Amino acid swaps in a nanobody against an MmcQ/YjbR family DNA-binding protein

The target is an MmcQ/YjbR family DNA-binding protein from *Pseudoduganella ginsengisoli*, and the binder is a nanobody; each chain is numbered sequentially.

Target sequence: MNIEELKQWLRGFPEALETLHSEPTNILTYKVGGKTFAYFKTSEPERWRFSFRTTPDRFLELTGMPGVKPARYMGRYHWVTIVRVAQFQEDYLRELVQWSYDKALSQLSKAKQRAIGADSEAGQQ

Starting nanobody, the first parent sequence: QVQLVESGGGLVQVGGSLRLSCVVSGSIFSLSFMGWYRQAPGKRREMVADIFIGNSVDYAGSVKGRFTISRDNAKKTSYLQMNNVKPEDTGVYYCRLLQYKVYWGQGTQVTVSS

Computed backbone of the complex, before any changes:
């Protein structure tokens, strides 16, 4: 999966909001209900490194892999950074990111979760 | 592809009990937001029970106290325990999953007889 395919897929999550933040952070964030579930670095030398939240167990497993690091400043919350998205196995990445989205959604009220589900269904076919 | 398969439907007498199961298959790793819906003859599909991300639950007023939704993430299965069933509980029961999109099962028939 290349960066443009990944961005398109991230925008397709129910009620996902893509926001570009300039200096000092230089990130492109993806949020649901104000909760960030993924982001890209947008400045050199780290441009297009991709970060998302994981479980504690997956954090330990993933950060032991080549090309996967604890996310800067966010490692204590079990965020990881994929250095080269195109070299990461696509189906596994989709699974990991879905969990990060679900974690963000879980922090919203029942009413908001139900509303997001209803809006997503209405937008299908 | 993600698939939802309901089972456990059938004929049940008034006041009886029935347990429905929804097994989720495909490339998923959690049962984040699930629900059970039903459609009675001549009626619109209605919510029966929701289990939200974070494990809080809601029930339709007509089933509260009689039905219980639960899930087992290890088995990728959601359950609807139906107790003290009534004739108005007759209908086709569907499980529903929200992830990247909304998924529905094919439904399982529940018929309550006297």
């Amino acid at each position: 999966m290349n960066i443009e395919e990944l961005k398109q897929w991230l925008r397709g999550f129910p009620e996902a909001l893509e926001t570009l933040h300039s200096e000092p952070t230089n990130i492109l964030t993806y949020k649901v209900g104000g909760k960030t579930f993924a982001y890209f670095k947008t400045s050199e030398p780290e441009r297009w490194r991709f970060s998302f939240r994981t479980t504690p167990d997956r954090f330990l497993e993933l950060t032991g892999m080549p090309g996967v690091k604890p996310a800067r400043y966010m490692g204590r919350y079990h965020w990881v950074t994929i250095v080269r998205v195109a070299q990461f196995q696509e189906d596994y990445l989709r699974e990991l990111v879905q969990w990060s989205y679900d974690k963000a959604l879980s922090q919203l009220s029942k009413a908001k979760q139900r509303a997001i589900g209803a809006d997503s269904e209405a937008g299908q076919q | 592809q993600v698939q939802l398969v309901e089972s456990g439907g059938g004929l049940v007498q008034v006041g009886g009990s029935l347990r429905l199961s929804c097994v989720v298959s495909g490339s998923i790793f959690s049962l984040s937001f699930m629900g059970w819906y039903r459609q009675a003859p001549g009626k619109r599909r209605e919510m029966v029970a929701d289990i939200f991300i974070g494990n809080s639950v809601d029930y339709a007023g007509s089933v509260k106290g009689r039905f219980t939704i639960s899930r087992d993430n290890a088995k990728k299965t959601s359950y609807l325990q139906m107790n003290n069933v009534k004739p108005e509980d007759t209908g086709v029961y569907y499980c529903r999953l929200l992830q990247y999109k909304v998924y529905w099962g094919q439904g399982t028939q529940v018929t309550v007889s006297s």

The structures below, and every judgement that a swap helps or hurts binding, are computed by a structure prediction model and not measured.

1. Does leucine in place of Phe33, together with glutamate in place of Asp58, reduce the binder's predicted affinity for the target? Yes, predicted affinity seems to decrease, and by a large margin. In the parent sequence, Phe33 in CDR1 lies against Gln113 and Arg114 of a target helix, while Asp58 in CDR2 touches Lys110 and forms salt bridges with Lys110 and Arg114. The candidate yields no reliable placement on the target, so its new contacts can't be read. Glutamate keeps the negative charge, whereas leucine gives up an aromatic ring, so the Phe33 swap may be the costlier one; this pair alone can't settle it. The parent sequence stays.

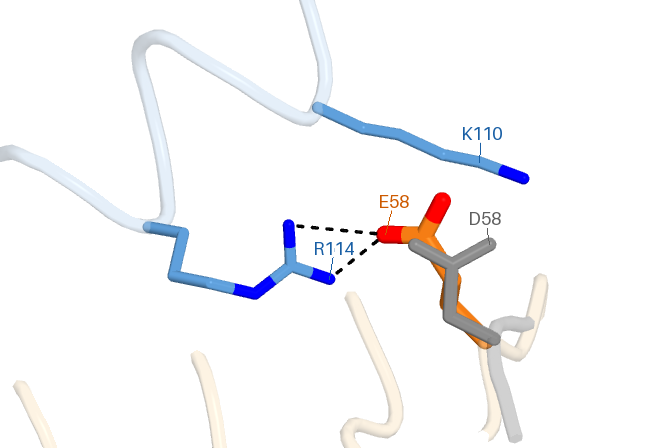
Glutamate in place of the binder's Asp58, near target residues Lys110 and Arg114; the old side chain is gray, the new one orange and the target's residues blue. The close-ups each come from a single predicted structure, whose polar contacts are dashed; only those that persist from model to model count as bonds in the text.

2. May I ask whether the candidate with asparagine in place of Phe33 and tyrosine in place of Asp58 is predicted to bind the target less or more avidly than the parent sequence? Far less avidly. The same two positions are involved, and again the model can't settle the binder on the target. Tyrosine has no negative charge to pair with Lys110 and Arg114, and asparagine is smaller and more polar than phenylalanine. Either loss could plausibly matter, and the candidate doesn't separate them. The parent sequence is unchanged.

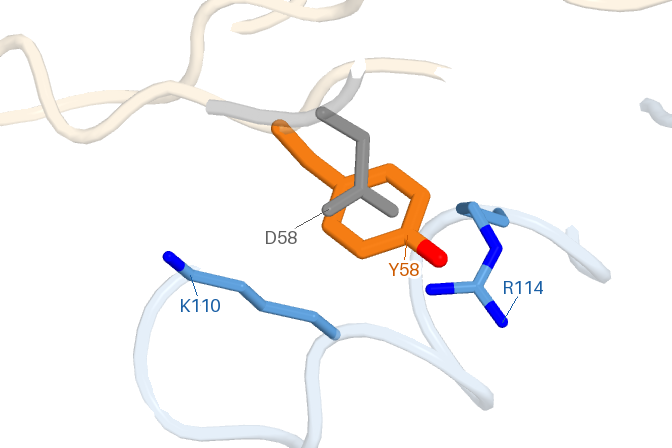
Tyrosine in place of the binder's Asp58, near target residues Lys110 and Arg114.

3. Does tryptophan in place of Phe52, with glutamate in place of Asp58, weaken the predicted interaction between the binder and the target? No, the interaction is predicted to tighten, by a clear step. Phe52 in CDR2 rests on Lys110 and Gln113; Trp52 rests on Lys110 and Arg114. Glu58 keeps a salt bridge with Arg114 but loses the one with Lys110. Elsewhere, Phe33 moves from Arg114 toward Asp102 and Leu105, and Arg96 loses its salt bridge with Glu121. The larger aromatic surface at position 52 may help, though the two swaps arrive together. Glutamate at 58 is evidently tolerable in this setting. This candidate becomes the parent sequence.

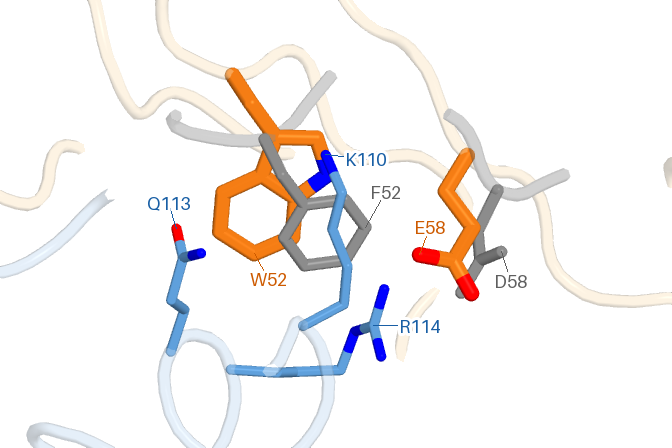
Tryptophan in place of the binder's Phe52 and glutamate in place of Asp58, with target residues Lys110, Gln113 and Arg114.

4. Does glutamine in place of Trp52, along with leucine in place of Ile53, reduce the binder's predicted affinity? Yes, predicted affinity seems to fall sharply. Trp52 covers Lys110 and Arg114 in the parent sequence, while its CDR2 neighbor Ile53 makes only light contact with Asp102 and Ser106. With both changed, no dependable complex emerges. Glutamine lacks the broad aromatic face of tryptophan, which makes it the likelier problem, but the leucine swap isn't tested alone. The parent sequence holds.

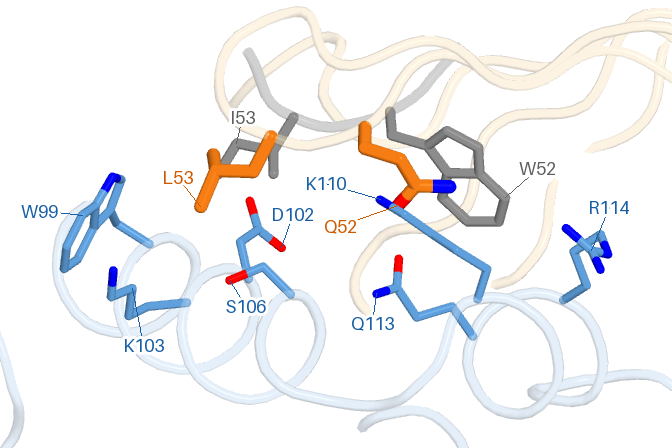
Glutamine in place of the binder's Trp52 and leucine in place of Ile53, with target residues including Asp102, Ser106, Lys110 and Arg114.

5. Does the candidate with tyrosine in place of Gln99 and threonine in place of Val102 bind the target less or more avidly than the parent sequence, as predicted? Less avidly, by a clear but not extreme margin. Both positions are in CDR3. Tyr99 still sits against Gln98, as Gln99 does. Val102 touches Gly117, whereas the side chain of Thr102 hydrogen-bonds to the backbone of Gly117 and also touches Glu121. Ser32 gains a hydrogen bond to Asp102, but Phe29 loses Arg94 and Gln98, and Leu98 loses Leu105. With gains and losses mixed, the contacts don't plainly explain the decline. The parent sequence remains.

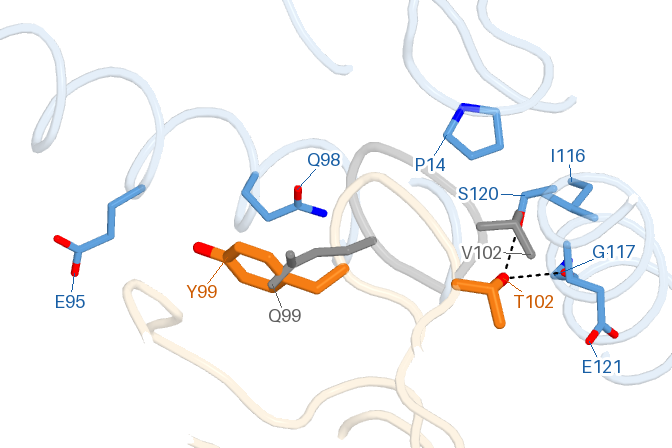
Tyrosine in place of the binder's Gln99 and threonine in place of Val102, with target residues including Gln98, Gly117 and Glu121.

6. Does arginine in place of Phe33, combined with isoleucine in place of Trp52, weaken the predicted interaction? Yes, it weakens the interaction greatly. In the parent sequence, Phe33 lies against Asp102, Leu105 and Ser106, and Trp52 against Lys110 and Arg114. The candidate has no trustworthy docked arrangement. Both swaps remove an aromatic ring from this helical surface, a plausible shared cause, although their separate costs are unknown. The parent sequence is kept.

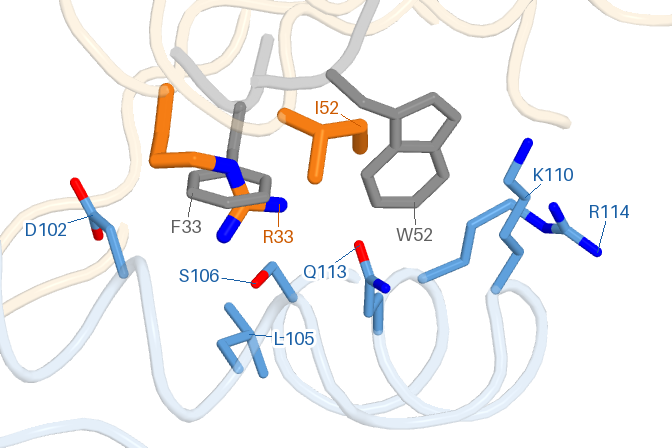
Arginine in place of the binder's Phe33 and isoleucine in place of Trp52, with target residues including Asp102, Leu105, Lys110 and Arg114.

7. Does tryptophan in place of Asp50, together with glutamine in place of Tyr100, reduce the binder's predicted affinity? Yes, predicted affinity seems to drop steeply. Asp50 in CDR2 forms a salt bridge with Arg114. Tyr100 in CDR3 rests on Trp9 and Phe13, and its backbone hydrogen-bonds to Gln98. The modelled candidate finds no convincing position on the target. Tryptophan can't supply the negative charge that pairs with Arg114, which may be a major part of the loss; the share due to glutamine is unclear. The parent sequence stands.

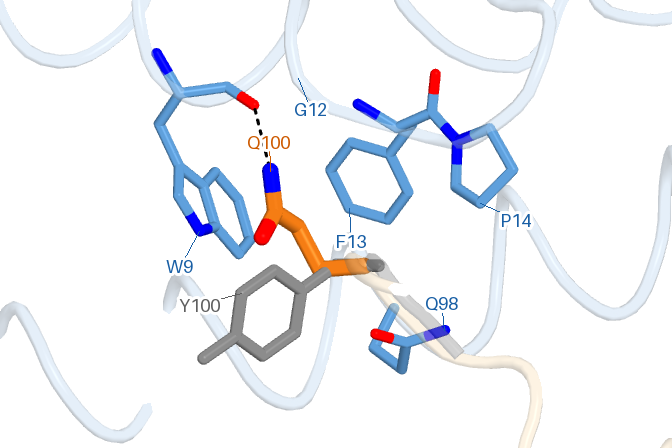
Glutamine in place of the binder's Tyr100, with target residues including Trp9, Phe13 and Gln98.

8. May I ask whether lysine in place of Arg96 and asparagine in place of Leu98 give a candidate that binds less or more avidly than the parent sequence, by prediction? Much less avidly. In CDR3, the side chain of Arg96 hydrogen-bonds to the backbone of Arg114 and Ile116, while Leu98 lies against Pro14, Leu105 and Ile116. After the swaps, the model offers no firm complex. Asparagine is polar and probably suits that largely nonpolar pocket poorly. Lysine keeps the positive charge of arginine, but whether it would be accepted alone is untested. The parent sequence is retained.

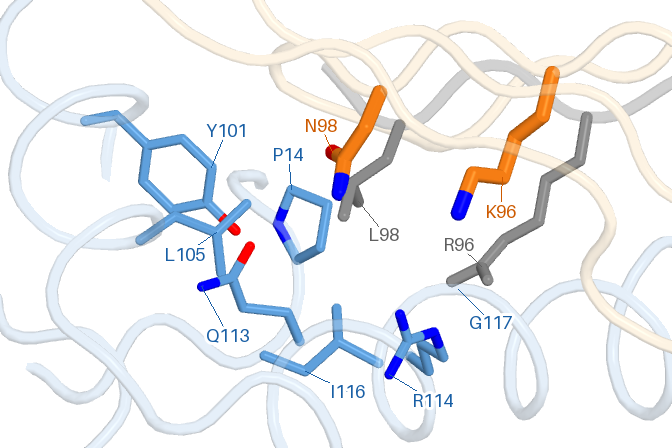
Asparagine in place of the binder's Leu98 and lysine in place of Arg96, with target residues including Pro14, Leu105, Arg114 and Ile116.

9. Does asparagine in place of Phe33, with tryptophan in place of Arg96, weaken the predicted interaction between the binder and the target? Yes, and the weakening is large. Phe33 still meets Asp102, Leu105 and Ser106 in the parent sequence, and Arg96 still reaches the backbone of Arg114 and Ile116. Neither set of contacts can be traced in the candidate, whose placement is too uncertain. Tryptophan lacks arginine's charge and asparagine lacks the ring of phenylalanine, so either may contribute. The parent sequence continues.

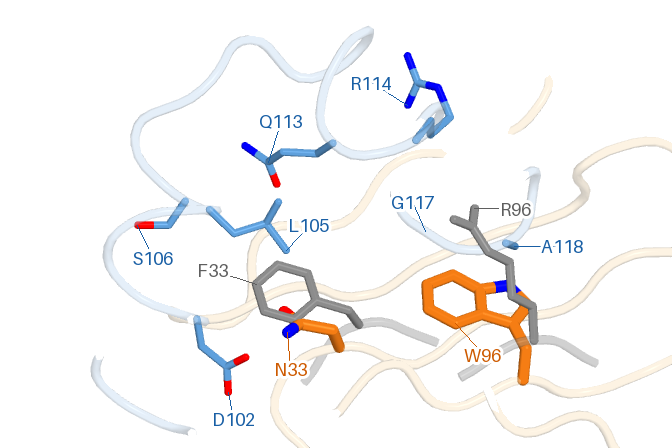
Asparagine in place of the binder's Phe33 and tryptophan in place of Arg96, with target residues including Asp102, Leu105, Arg114 and Gly117.

10. Does phenylalanine in place of Trp52, along with phenylalanine in place of Leu98, reduce the binder's predicted affinity? No, predicted affinity seems to increase, by a clear step. Phe52 touches Lys110, Gln113 and Arg114, one residue more than Trp52. Phe98 keeps Pro14 and Ile116, gives up Leu105, and adds Gly117 and Ser120. The whole binder shifts: Phe33 moves from Asp102 and Leu105 to Gln113 and Arg114, and Ser32 gains a hydrogen bond to Asp102. The larger side chain at 98 may fill its pocket better, but the shift and the paired swap blur the credit. This candidate is the new parent sequence, with phenylalanine back at position 52.

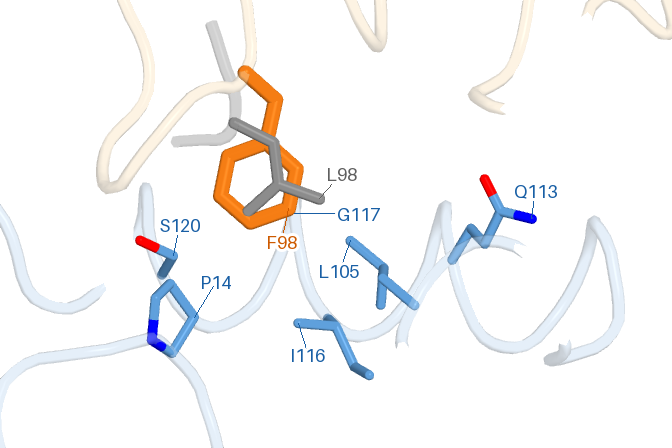
Phenylalanine in place of the binder's Leu98, with target residues including Pro14, Leu105, Ile116, Gly117 and Ser120.

11. Is the candidate with arginine in place of Phe52 and threonine in place of Val102 predicted to bind less or more avidly than the parent sequence? Far less avidly. Phe52 covers Lys110, Gln113 and Arg114; Val102 touches Glu121, and its backbone hydrogen-bonds to Gln124. No credible complex is found for the candidate. Arginine would bring a positive charge toward Lys110 and Arg114, so repulsion is a reasonable suspicion, with the effect of threonine unresolved. The parent sequence is unaltered.

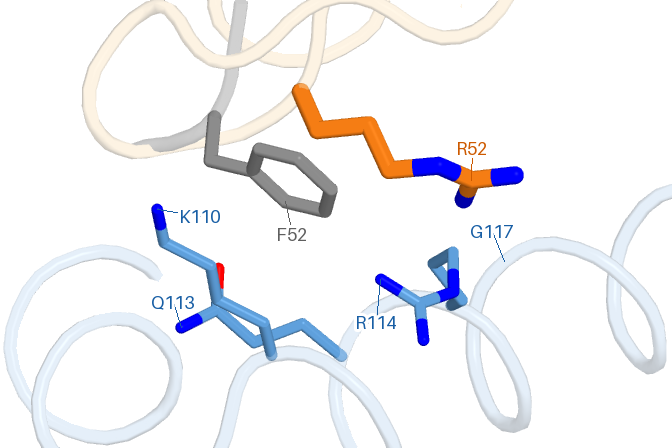
Arginine in place of the binder's Phe52, with target residues including Lys110, Gln113 and Arg114.

12. Does tyrosine in place of Phe33, together with serine in place of Asp50, weaken the predicted interaction? Yes, it weakens the interaction by a large margin. Here the contacts can be followed. Tyr33 keeps Gln113 but loses Arg114, and Ser50 makes no lasting contact, so the salt bridge from Asp50 to Arg114 is gone. Arg96 gains a side-chain hydrogen bond to the backbone of Gly117, evidently too little to compensate. Losing the negative charge at 50 is the likeliest cause, though tyrosine may add to it. The parent sequence persists.

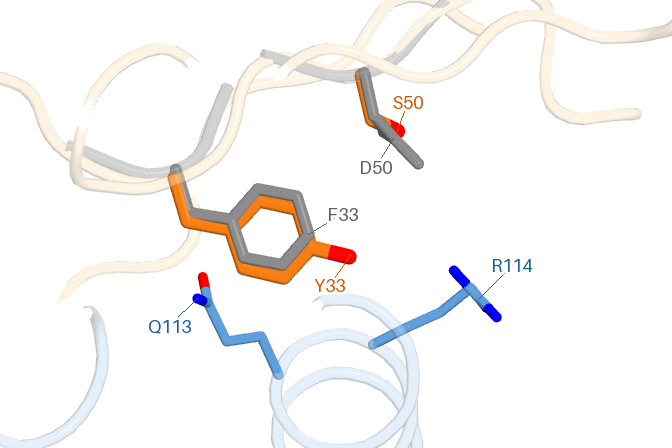
Tyrosine in place of the binder's Phe33 and serine in place of Asp50, with target residues Gln113 and Arg114.

13. Does lysine in place of Glu58, combined with valine in place of Arg96, reduce the binder's predicted affinity? Yes, predicted affinity seems to collapse. In the parent sequence, Glu58 forms a salt bridge with Arg114, and Arg96 forms one with Glu121. The candidate can't be placed with any assurance. Lysine reverses the charge facing Arg114, and uncharged valine can't pair with Glu121; both changes look unfavorable, and their effects can't be divided. The parent sequence is carried on.

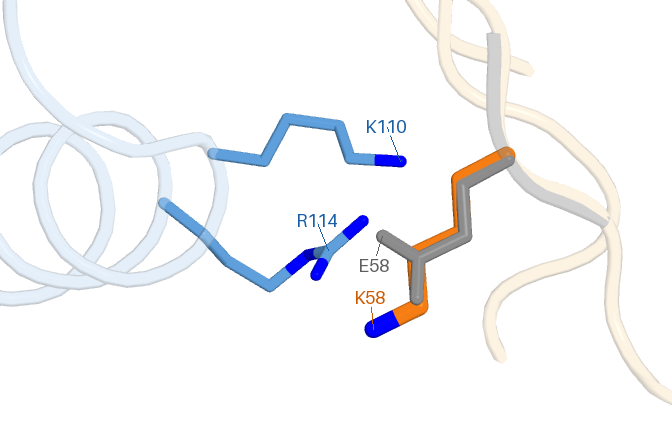
Lysine in place of the binder's Glu58, laid onto the earlier design's pose, with target residues Lys110 and Arg114.

14. May I ask whether isoleucine in place of Val57 and asparagine in place of Tyr100 make the candidate bind less or more avidly than the parent sequence, as predicted? More avidly, by a clear step. Ile57 in CDR2 only grazes Lys110, just as Val57 does. At position 100, tyrosine rests on Trp9, Gly12 and Phe13, and its side chain hydrogen-bonds to the backbone of Trp9. Asparagine instead meets Phe13 and Pro14, hydrogen-bonds to Gln98, and uses its own backbone to hydrogen-bond to Ser120. Leu31 also gains Trp99 and Asp102, while Ser32 loses its hydrogen bond to Asp102. The altered contacts point toward asparagine as the more influential swap, but isoleucine isn't excluded. This candidate becomes the parent sequence.

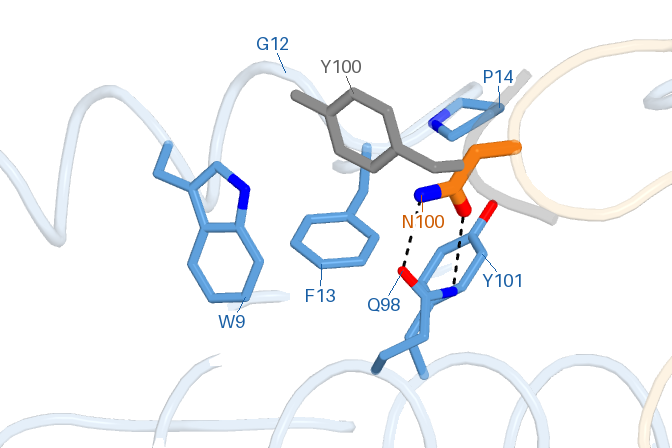
Asparagine in place of the binder's Tyr100, with target residues including Trp9, Phe13, Pro14 and Gln98.

15. Does proline in place of Ser56, with serine in place of Arg96, weaken the predicted interaction? Yes, the interaction weakens severely. Ser56 in CDR2 touches Lys110, and Arg96 holds its salt bridge with Glu121. With both replaced, the model reaches no settled binding arrangement. Serine has no charge to offer Glu121, a likely cost, while proline's rigidity could also disturb the loop. The parent sequence stays in place.

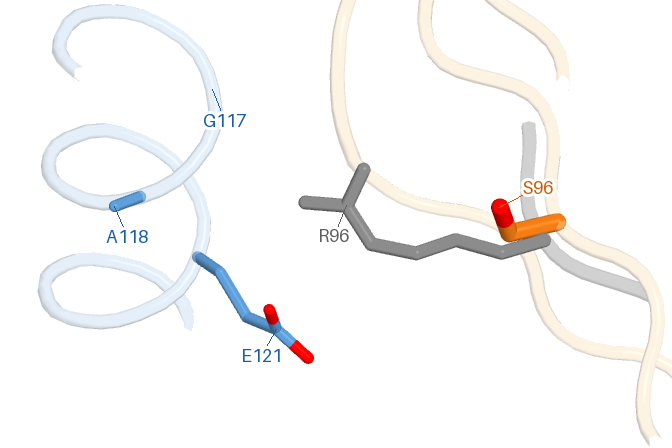
Serine in place of the binder's Arg96, laid onto the earlier design's pose, with target residues Gly117, Ala118 and Glu121.

16. Does leucine in place of Ile28, along with tyrosine in place of Phe33, reduce the binder's predicted affinity? Yes, predicted affinity seems to decrease greatly. Both positions are in CDR1. Ile28 touches Gln98, but Leu28 has no stable contact. Tyr33 keeps Arg114 and loses Gln113. In CDR3, Gln99 loses its hydrogen bond to Asp102 and Asn100 loses Pro14. Tyrosine's extra polar hydroxyl may fit this surface poorly, yet the leucine swap could be equally responsible. The parent sequence is preserved.

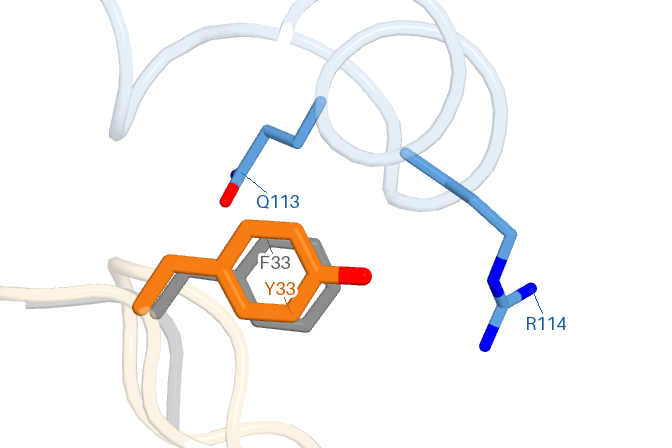
Tyrosine in place of the binder's Phe33, with target residues Gln113 and Arg114.

17. Is the candidate with tyrosine in place of Ile53 and glutamate in place of Asn100 predicted to bind less or more avidly than the parent sequence? Far less avidly. Tyr53 retains Leu105, Ser106, Gln113 and the backbone hydrogen bond to Gln113, and even adds Asp102. Glu100, however, only brushes Pro14 and Ser120, losing Phe13 and the hydrogen bonds to Gln98 and Ser120. Leu31 and Ser56 lose their contacts too. The losses at 100 suggest that a charged side chain suits this spot poorly, though tyrosine at 53 isn't cleared. The parent sequence is not replaced.

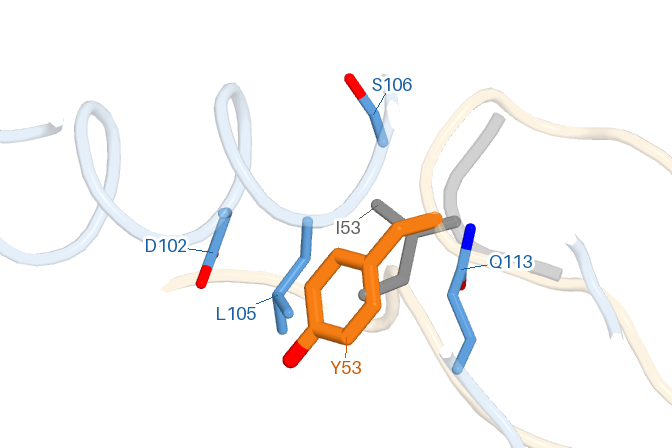
Tyrosine in place of the binder's Ile53, with target residues Asp102, Leu105, Ser106 and Gln113.

The best design overall is therefore the candidate carrying Ile57 and Asn100, which also keeps Glu58 and Phe98 from earlier rounds. Its predicted binding is far stronger than that of the starting nanobody.

Best nanobody: QVQLVESGGGLVQVGGSLRLSCVVSGSIFSLSFMGWYRQAPGKRREMVADIFIGNSIEYAGSVKGRFTISRDNAKKTSYLQMNNVKPEDTGVYYCRLFQNKVYWGQGTQVTVSS

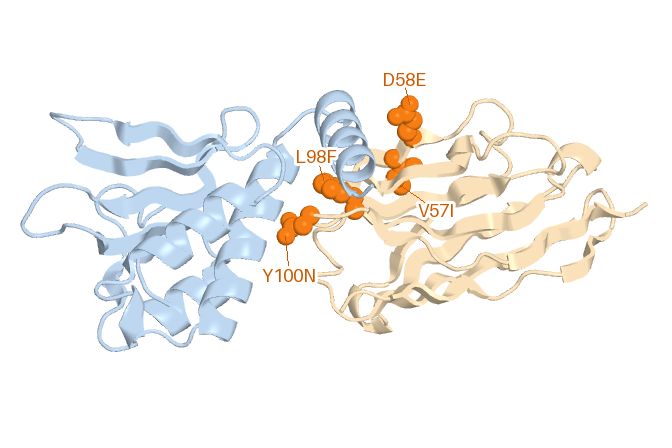
The whole final complex, with the target pale blue, the binder pale orange and the side chains that differ from the start shown as orange spheres.

What does this target want from a binder? The predictions favor negative charge in CDR2 facing Arg114: aspartate at 50 and aspartate or glutamate at 58. Uncharged residues at either position, and lysine at 58, appear only in failing candidates. Beside these charges, position 52 favors an aromatic side chain, phenylalanine or tryptophan, over Lys110 and its neighbors; glutamine, isoleucine and arginine all coincide with large losses. Position 33 favors phenylalanine, since every replacement tried, even tyrosine, accompanies a steep decline.

In CDR3, the predictions favor arginine at 96, near Glu121, and a large nonpolar side chain at 98, against Pro14 and Ile116. Position 100 accepts tyrosine and appears to favor asparagine, which reaches Gln98, while glutamate there is best avoided. Keeping isoleucine at 53 and valine at 102 is the cautious choice. Because the swaps come in pairs, these are leanings about single positions, not proofs, and whether any of these nanobodies binds remains unknown.